The starting design was a 71-residue minibinder directed at a protein kinase domain-containing protein from Heterotremata, whose sequence here may represent a single domain.

Target: MGLCEGALLKTLYTHEEDQLCLRALVKLCDVVRRLHACGITHGDIHAGNVMVDADEEGEMEVTLLDFGLAERHTDVARQMDDVFALVKFALRLLPETEELSGVRWALQGAANLNTVEDLLGDALSLHQAANAV

Starting binder: SRREFIERILRKSEESGGRPVRGKIRFRDREIEVFVLRGKIYVYRDPELSPEELEELAREVEEEAEEIRRR

Computed backbone of the complex, before any changes:
């Protein structure tokens, strides 16, 4: 059975499921990248529009919800709006710990989605290392 | 030169134990902040650069870093 079956990212955050939240944020970057590659911007990315399914074997699926503000185009500025929305709520979800302070600083200035994904992956690795003891 | 700055900041990052190392590089007579984390160099957002200019600079910096690693 899964660790969560169709939970909103907002709910995982409210229940302090830090590792699931970090894993979901990393997966979300790939979801957003694929969406933008198809020429679609979501327009309303936040933790209440992200659904997470995770099992105990470590498999996770992340789904964006509510495409009511979605637009079809390839405008870089509109794609960056999605990226900045992702960064904004990621900074709310990330633990405010010393080991993540460098990544939190860097996220505030991340210039593109690939950088955001790299930084969130680093945050996950650092969080896992800190909690392995 | 910019290549020399990039080489130096990458080396400093290796010595920092994986902590971000900040620096500034030149782009069209402006100084733009960059950082290195875990051996990769990134351009920090600058309100005076368009998204297109940021992409151009990020590509240039990444290519220069790649050339340094191939040496």
């Amino acid at each position: 059975m899964g660790l969560c079956e169709g939970a909103l990212l907002k709910t995982l955050y409210t229940h302090e499921e830090d590792q699931l939240c970090l894993r979901a944020l990393v997966k979300l970057c790939d979801v957003v990248r694929r969406l933008h590659a198809c020429g679609i911007t979501h327009g309303d990315i936040h933790a209440g529009n992200v659904m997470v399914d995770a099992d105990e074997e470590g498999e996770m699926e992340v789904t964006l919800l509510d495409f009511g503000l979605a637009e079809r185009h390839t405008d870089v500025a509109r794609q960056m709006d999605d990226v900045f929305a992702l960064v904004k709520f990621a900074l709310r979800l990330l633990p405010e710990t010393e080991e993540l302070s460098g990544v939190r600083w860097a996220l505030q200035g991340a210039a593109n989605l690939n950088t955001v994904e790299d930084l969130l992956g680093d945050a996950l690795s650092l969080h896992q290392a800190a909690n392995a003891v | 030169s910019r290549r020399e700055f990039i080489e130096r900041i990458l080396r400093k990052s290796e010595e920092s134990g994986g902590r971000p190392v900040r620096g500034k590089i030149r782009f069209r007579d402006r100084e733009i902040e960059v950082f290195v984390l875990r051996g990769k160099i990134y351009v920090y957002r600058d309100p005076e650069l368009s998204p297109e200019e940021l992409e151009e600079l990020a590509r240039e910096v990444e290519e220069e870093a790649e050339e340094i690693r191939r040496r």

All structures and binding outcomes described here were computed, and none was measured in the laboratory.

The binder laid its strands and adjoining loops against a mostly helical patch of the target. Binder Arg22, Phe35 and Tyr44 gathered around target Trp105, with Pro20 nearby on target Gly102, while binder Arg45 reached target Phe84 and Gly109. Along an acidic edge, binder Lys40 and Tyr42 engaged target Asp118, and binder Arg38 formed a salt bridge with target Asp122. Each candidate carried mutations in the binder and was compared with the template, the best design up to that point.

The first candidate, E33P+Y42W+E55R, sharply reduced predicted binding. Binder Tyr42 had rested on target Thr115 and hydrogen-bonded to Asp118, whereas the two glutamates only grazed the target. Tryptophan lacks the tyrosine hydroxyl, and proline can disrupt a strand, but no reliable binding pose emerged and the loss could not be assigned to one mutation.

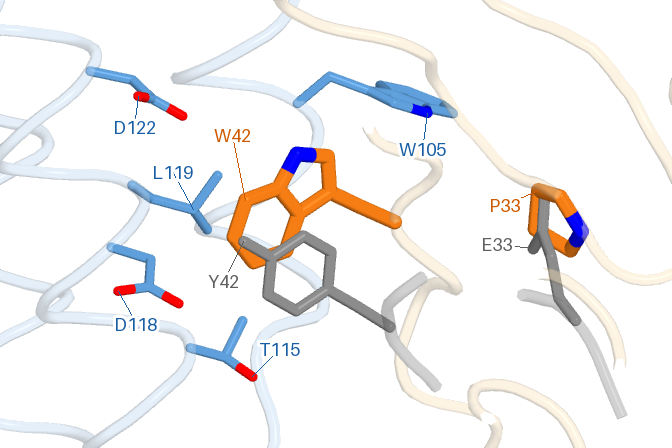
Y42W and E33P near target Trp105, Thr115, Asp118, Leu119 and Asp122, with old side chains in gray, new ones in orange and target residues in blue. Each close-up shows one of several predicted models, with close polar atoms joined by dashes; the description keeps to bonds found in a majority of the models.

R38H improved predicted binding and became the template. Histidine replaced the salt bridge to target Asp122 with a hydrogen bond and still lay against that residue, although binder Phe35 lost contact with target Leu119. A short, less flexible side chain may hold its polar partner at a lower cost than arginine does.

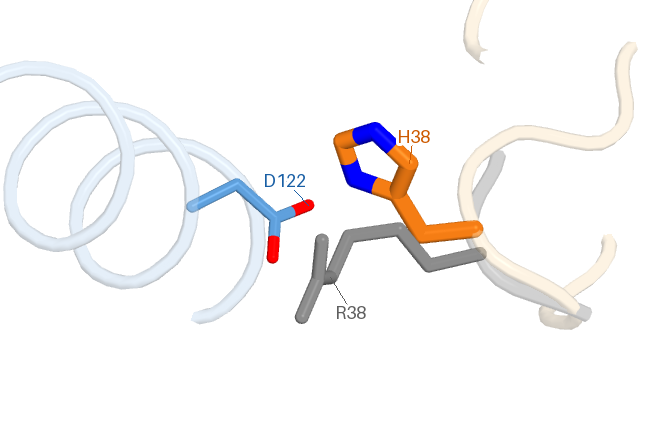
R38H beside target Asp122.

With Y44M, computed binding went down steeply. Binder Tyr44 had covered target Trp105 and Gly109 and hydrogen-bonded to the Trp105 backbone. Methionine gave up that bond but kept the packing and added Ala106. Elsewhere, binder Phe35 and Arg45 gained contacts, while Pro51 and Glu52 lost some around target Val76 and Ala77. This mixed exchange did not clearly explain so large a drop.

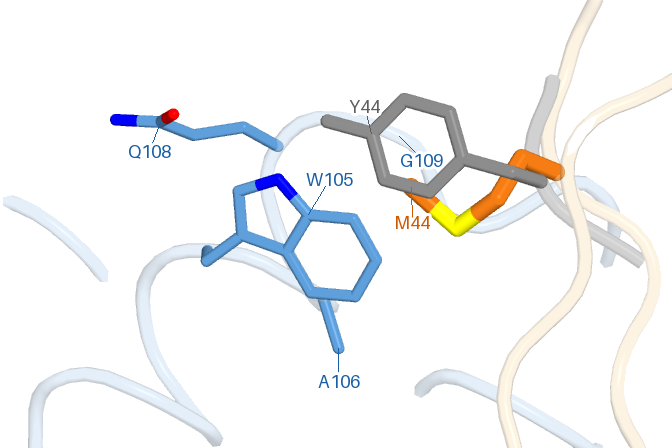
Y44M among target Trp105, Ala106, Gln108 and Gly109.

A58F was predicted to weaken binding greatly. Ala58, in the binder's second helix, had only brushed target Asn112. The variant had no dependable pose, so how the much larger ring affected this template remained unclear.

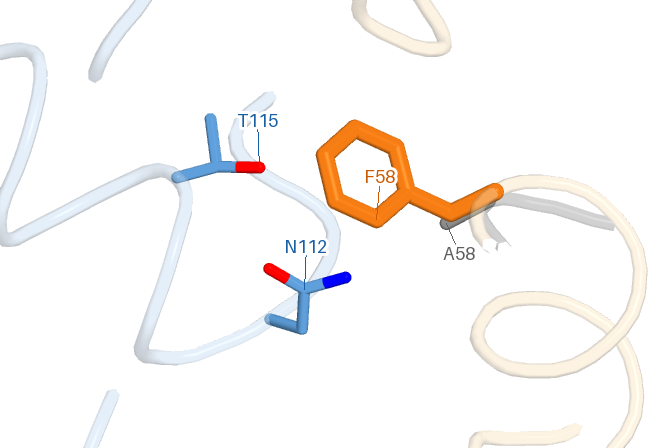
A58F near target Asn112 and Thr115, with the variant laid onto the earlier design's pose.

For L37M+R45S+P51F, predicted binding was heavily reduced, and the complex could not be modelled with confidence. Binder Arg45 had packed against target Phe84 and Gly109 and hydrogen-bonded to the backbones of Gln108 and Gly109. Serine has far less reach, but Pro51, on target Val76 and Ala77, and the lightly engaged Leu37 changed too, so the cause was not isolated.

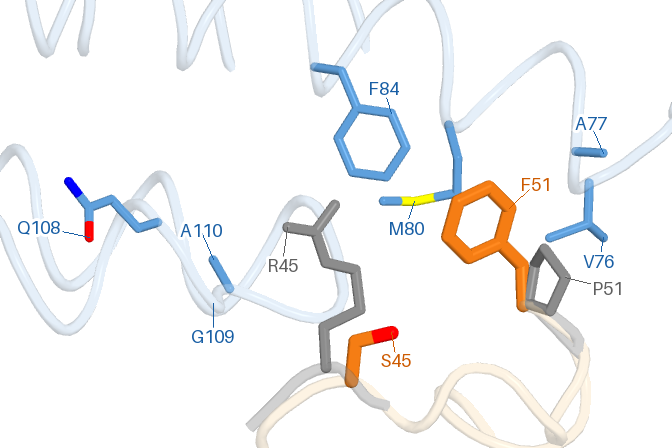
R45S and P51F laid onto the earlier design's pose, near target Val76, Ala77, Met80, Phe84 and Gln108 to Ala110.

Y44Q+R45Y+E55Q sent computed binding far down. It replaced both binder loop residues that held target Gly109, along with a glutamate that just reached target Asn112. No trustworthy pose remained, possibly because the loop lost an aromatic surface and a positive charge together.

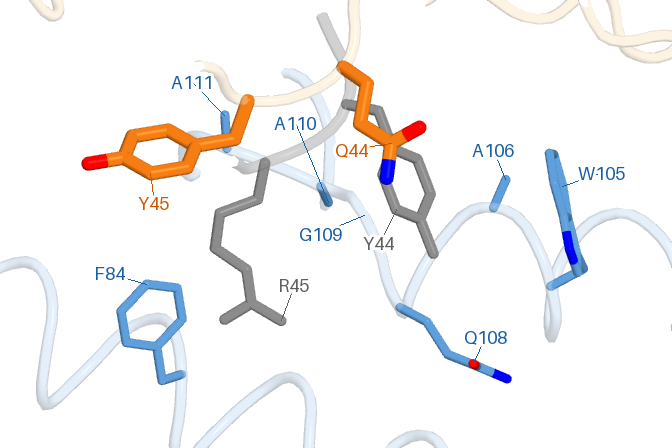
R45Y and Y44Q against target Phe84, Trp105, Ala106 and Gln108 to Ala111.

Predicted binding fell sharply with R22K, leaving the binder's placement uncertain. Arg22, on the first strand, had lain against target Trp105. Lysine preserves the charge, which suggested that arginine's flat guanidinium group, well suited to lying on an aromatic ring, was what mattered.

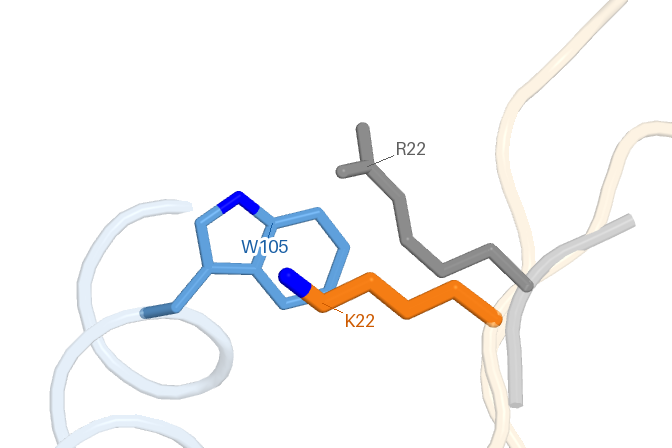
R22K beside target Trp105.

F35V greatly reduced predicted binding. From the binder's second strand, Phe35 had covered target Trp105 and Ala106. Valine suits a strand but is probably too short to fill this hydrophobic space, and no convincing pose was found.

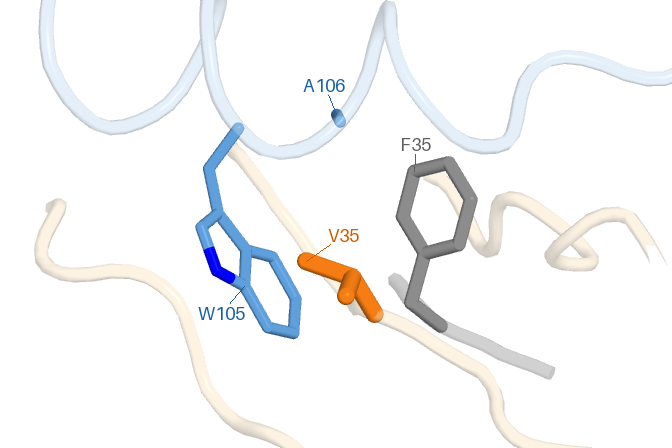
F35V facing target Trp105 and Ala106.

R45Q was predicted to weaken binding severely, again without a reliable pose. Glutamine can donate hydrogen bonds, but it is shorter than arginine and neutral. It presumably could not both reach target Phe84 and satisfy the backbone near Gln108.

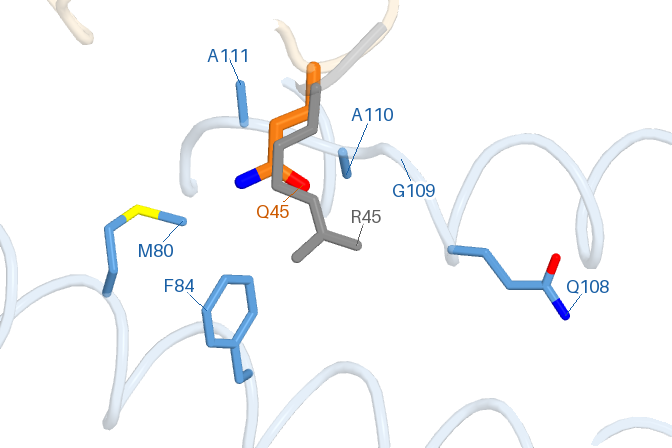
R45Q near target Met80, Phe84 and Gln108 to Ala111.

Computed binding went down a long way with Y42F, and the pose became uncertain. Phenylalanine retained the ring that had rested on target Thr115 and Asp118, removing only the hydroxyl. The hydrogen bond to Asp118 therefore appeared important, consistent with the earlier tryptophan candidate.

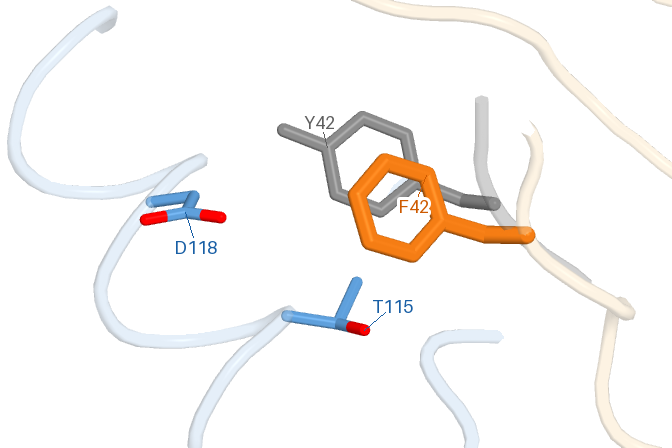
Y42F beside target Thr115 and Asp118.

Y44V+E52L+E55M left predicted binding much reduced. Removing binder Glu52 eliminated a negative charge close to target Asp75, ordinarily a helpful change, and Glu55 had made little contact. Valine, however, offers target Trp105 and Gly109 little surface. Without a dependable pose, these effects could not be separated.

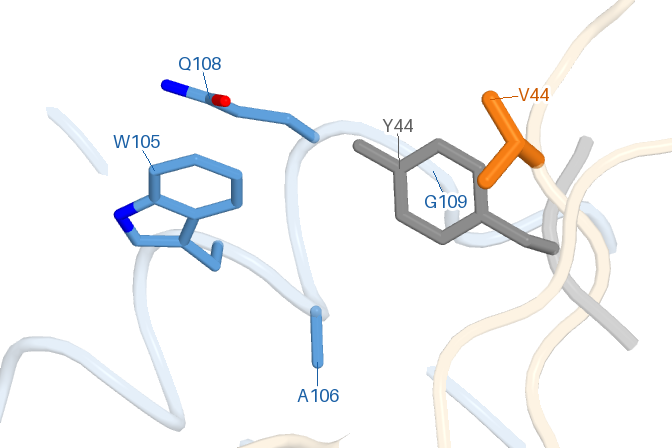
Y44V near target Trp105, Ala106, Gln108 and Gly109.

R45H strongly reduced predicted binding and gave no credible pose. Histidine had suited binder position 38, but here it probably lacked the length and steady positive charge that arginine brought to target Phe84 and the nearby backbone.

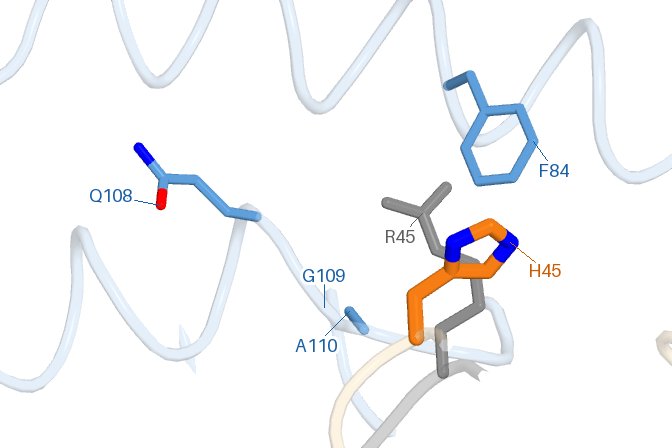
R45H near target Phe84, Gln108, Gly109 and Ala110.

D46N was predicted to strengthen binding and was carried forward with R38H. Neither residue at this binder loop position made steady contact with the target. Binder Glu52 no longer lay near target Asp75, but the Tyr44 hydrogen bond and the Pro51 contact with target Ala77 also disappeared. The contacts offered no clear explanation, though removing a charge may have adjusted the loop.

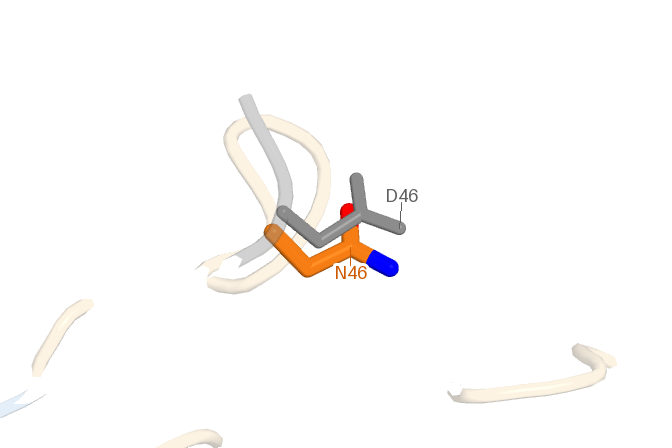
D46N, with no target residue close enough to be drawn.

P20L+H38R+Y44M left predicted binding essentially unchanged, and the template was retained. Binder Leu20 touched target Gly102 and Trp105, as proline had, and Met44 kept the packing of tyrosine. Arg38 restored the salt bridge to target Asp122 and reached Leu126. Methionine was thus tolerated in this setting, where the template's Tyr44 had already lost its hydrogen bond.

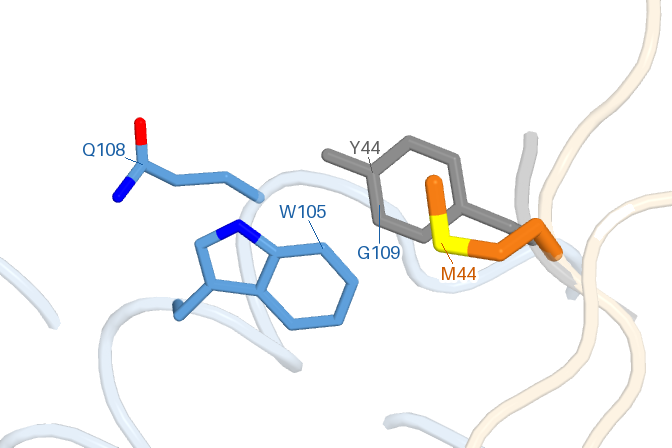
Y44M beside target Trp105, Gln108 and Gly109.

With P20L+Y44M+A58F, computed binding went up, and all three mutations entered the template. Binder Leu20 kept the contacts of proline, Met44 added target Ala106, and Phe58 skimmed target Ala111, Asn112 and Thr115. Binder Phe35 spread onto target Thr115 and Leu119, and Glu33 met Trp105, while Leu37, His38 and Pro51 each lost a packing contact.

No single mutation could take the credit, since even the preceding candidate differed at both 38 and 58. Y44M and A58F had each been very damaging alone on an earlier template, so their effects evidently depended on the surrounding sequence.

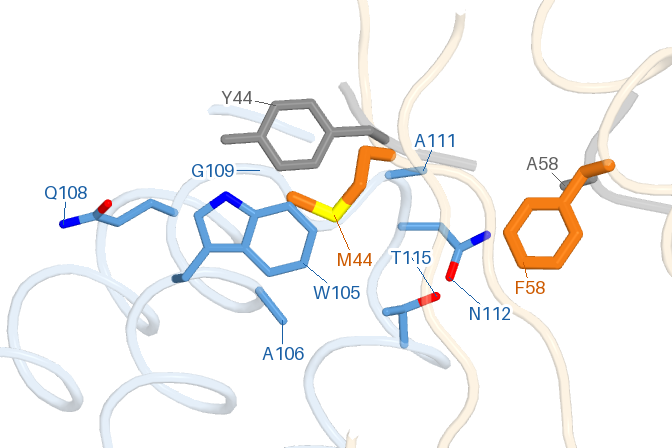
Y44M and A58F near target Trp105, Ala106, Gln108, Gly109, Ala111, Asn112 and Thr115.

L20M+L37Y+F58L reduced predicted binding. Binder Met20 added target Ala106, and Tyr37 added Val103 and a hydrogen bond to Asp122. Meanwhile Leu58 only grazed target Asn112, binder Met44 lost target Ala106, and binder Arg45 lost target Ala110. The new contacts may have come at the expense of the loop's fit.

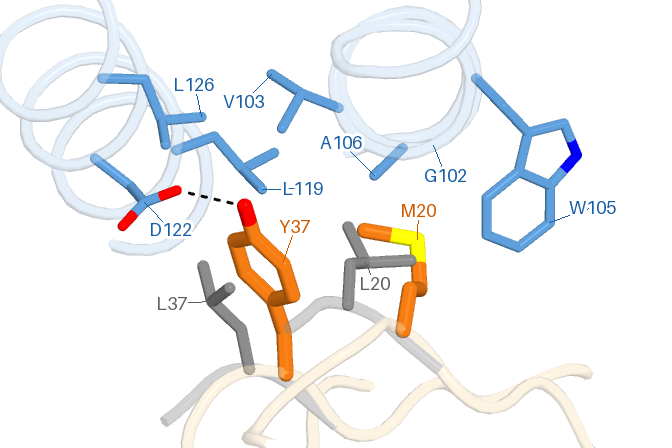
L20M and L37Y near target Gly102, Val103, Trp105, Ala106, Leu119, Asp122 and Leu126.

R45Y drove computed binding steeply down. In this template, binder Arg45 packed against target Phe84, Gly109, Ala110 and Ala111 and hydrogen-bonded to the Gln108 and Ala110 backbones. Tyrosine kept only the Gly109 packing and a backbone-to-backbone bond with that residue. A rigid ring apparently could not replace a long side chain with several hydrogen-bond donors.

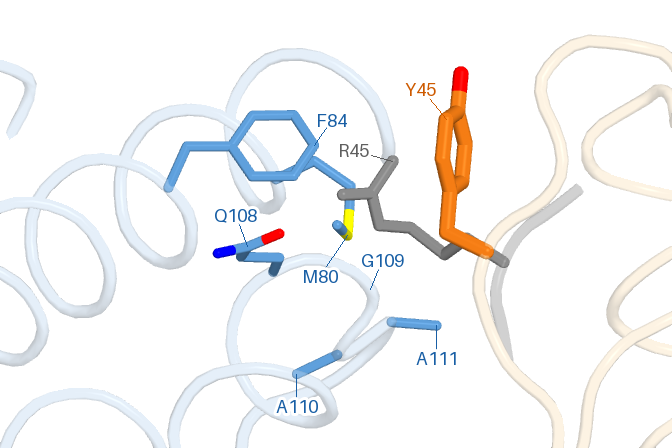
R45Y near target Met80, Phe84 and Gln108 to Ala111.

Predicted binding was about the same with I25V, which was not adopted. Neither side chain on the binder's first strand made steady contact with the target, so trimming one methyl group plausibly mattered little.

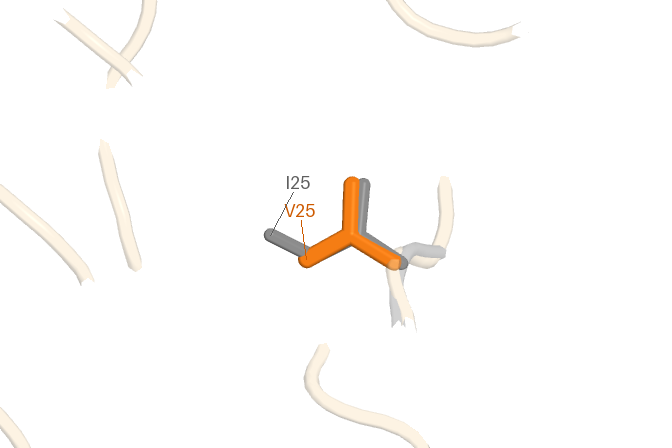
I25V, with no target residue near enough to be shown.

The best design overall carried P20L+R38H+Y44M+D46N+A58F. Its predicted binding was greatly improved over the start, and its interface was modelled with confidence.

Final binder: SRREFIERILRKSEESGGRLVRGKIRFRDREIEVFVLHGKIYVMRNPELSPEELEELFREVEEEAEEIRRR

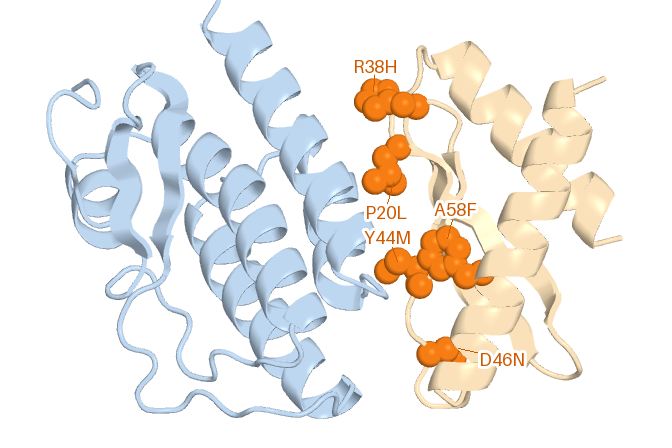
The whole final complex, with the target in pale blue, the binder in pale orange and side chains that differ from the start as orange spheres.

The predictions favored a binder that surrounded target Trp105 with broad side chains, chiefly Arg22 and a large aromatic at 35, supported by Leu20 and Met44. They consistently favored arginine at binder position 45, spanning target Phe84 and the backbone from Gln108 to Ala110. Along the acidic edge, the preferred arrangement placed the binder's Tyr42 hydroxyl and Lys40 on target Asp118, and His38 on target Asp122, with Leu37 covering target Leu119.

The changes to avoid were lysine at 22, a small residue at 35, loss of the hydroxyl at 42 and every tested replacement of Arg45. Neutral asparagine was preferred to aspartate at 46, whereas Met44 and Phe58 were favored only in combination with other mutations. Added contacts alone did not reliably improve predicted binding.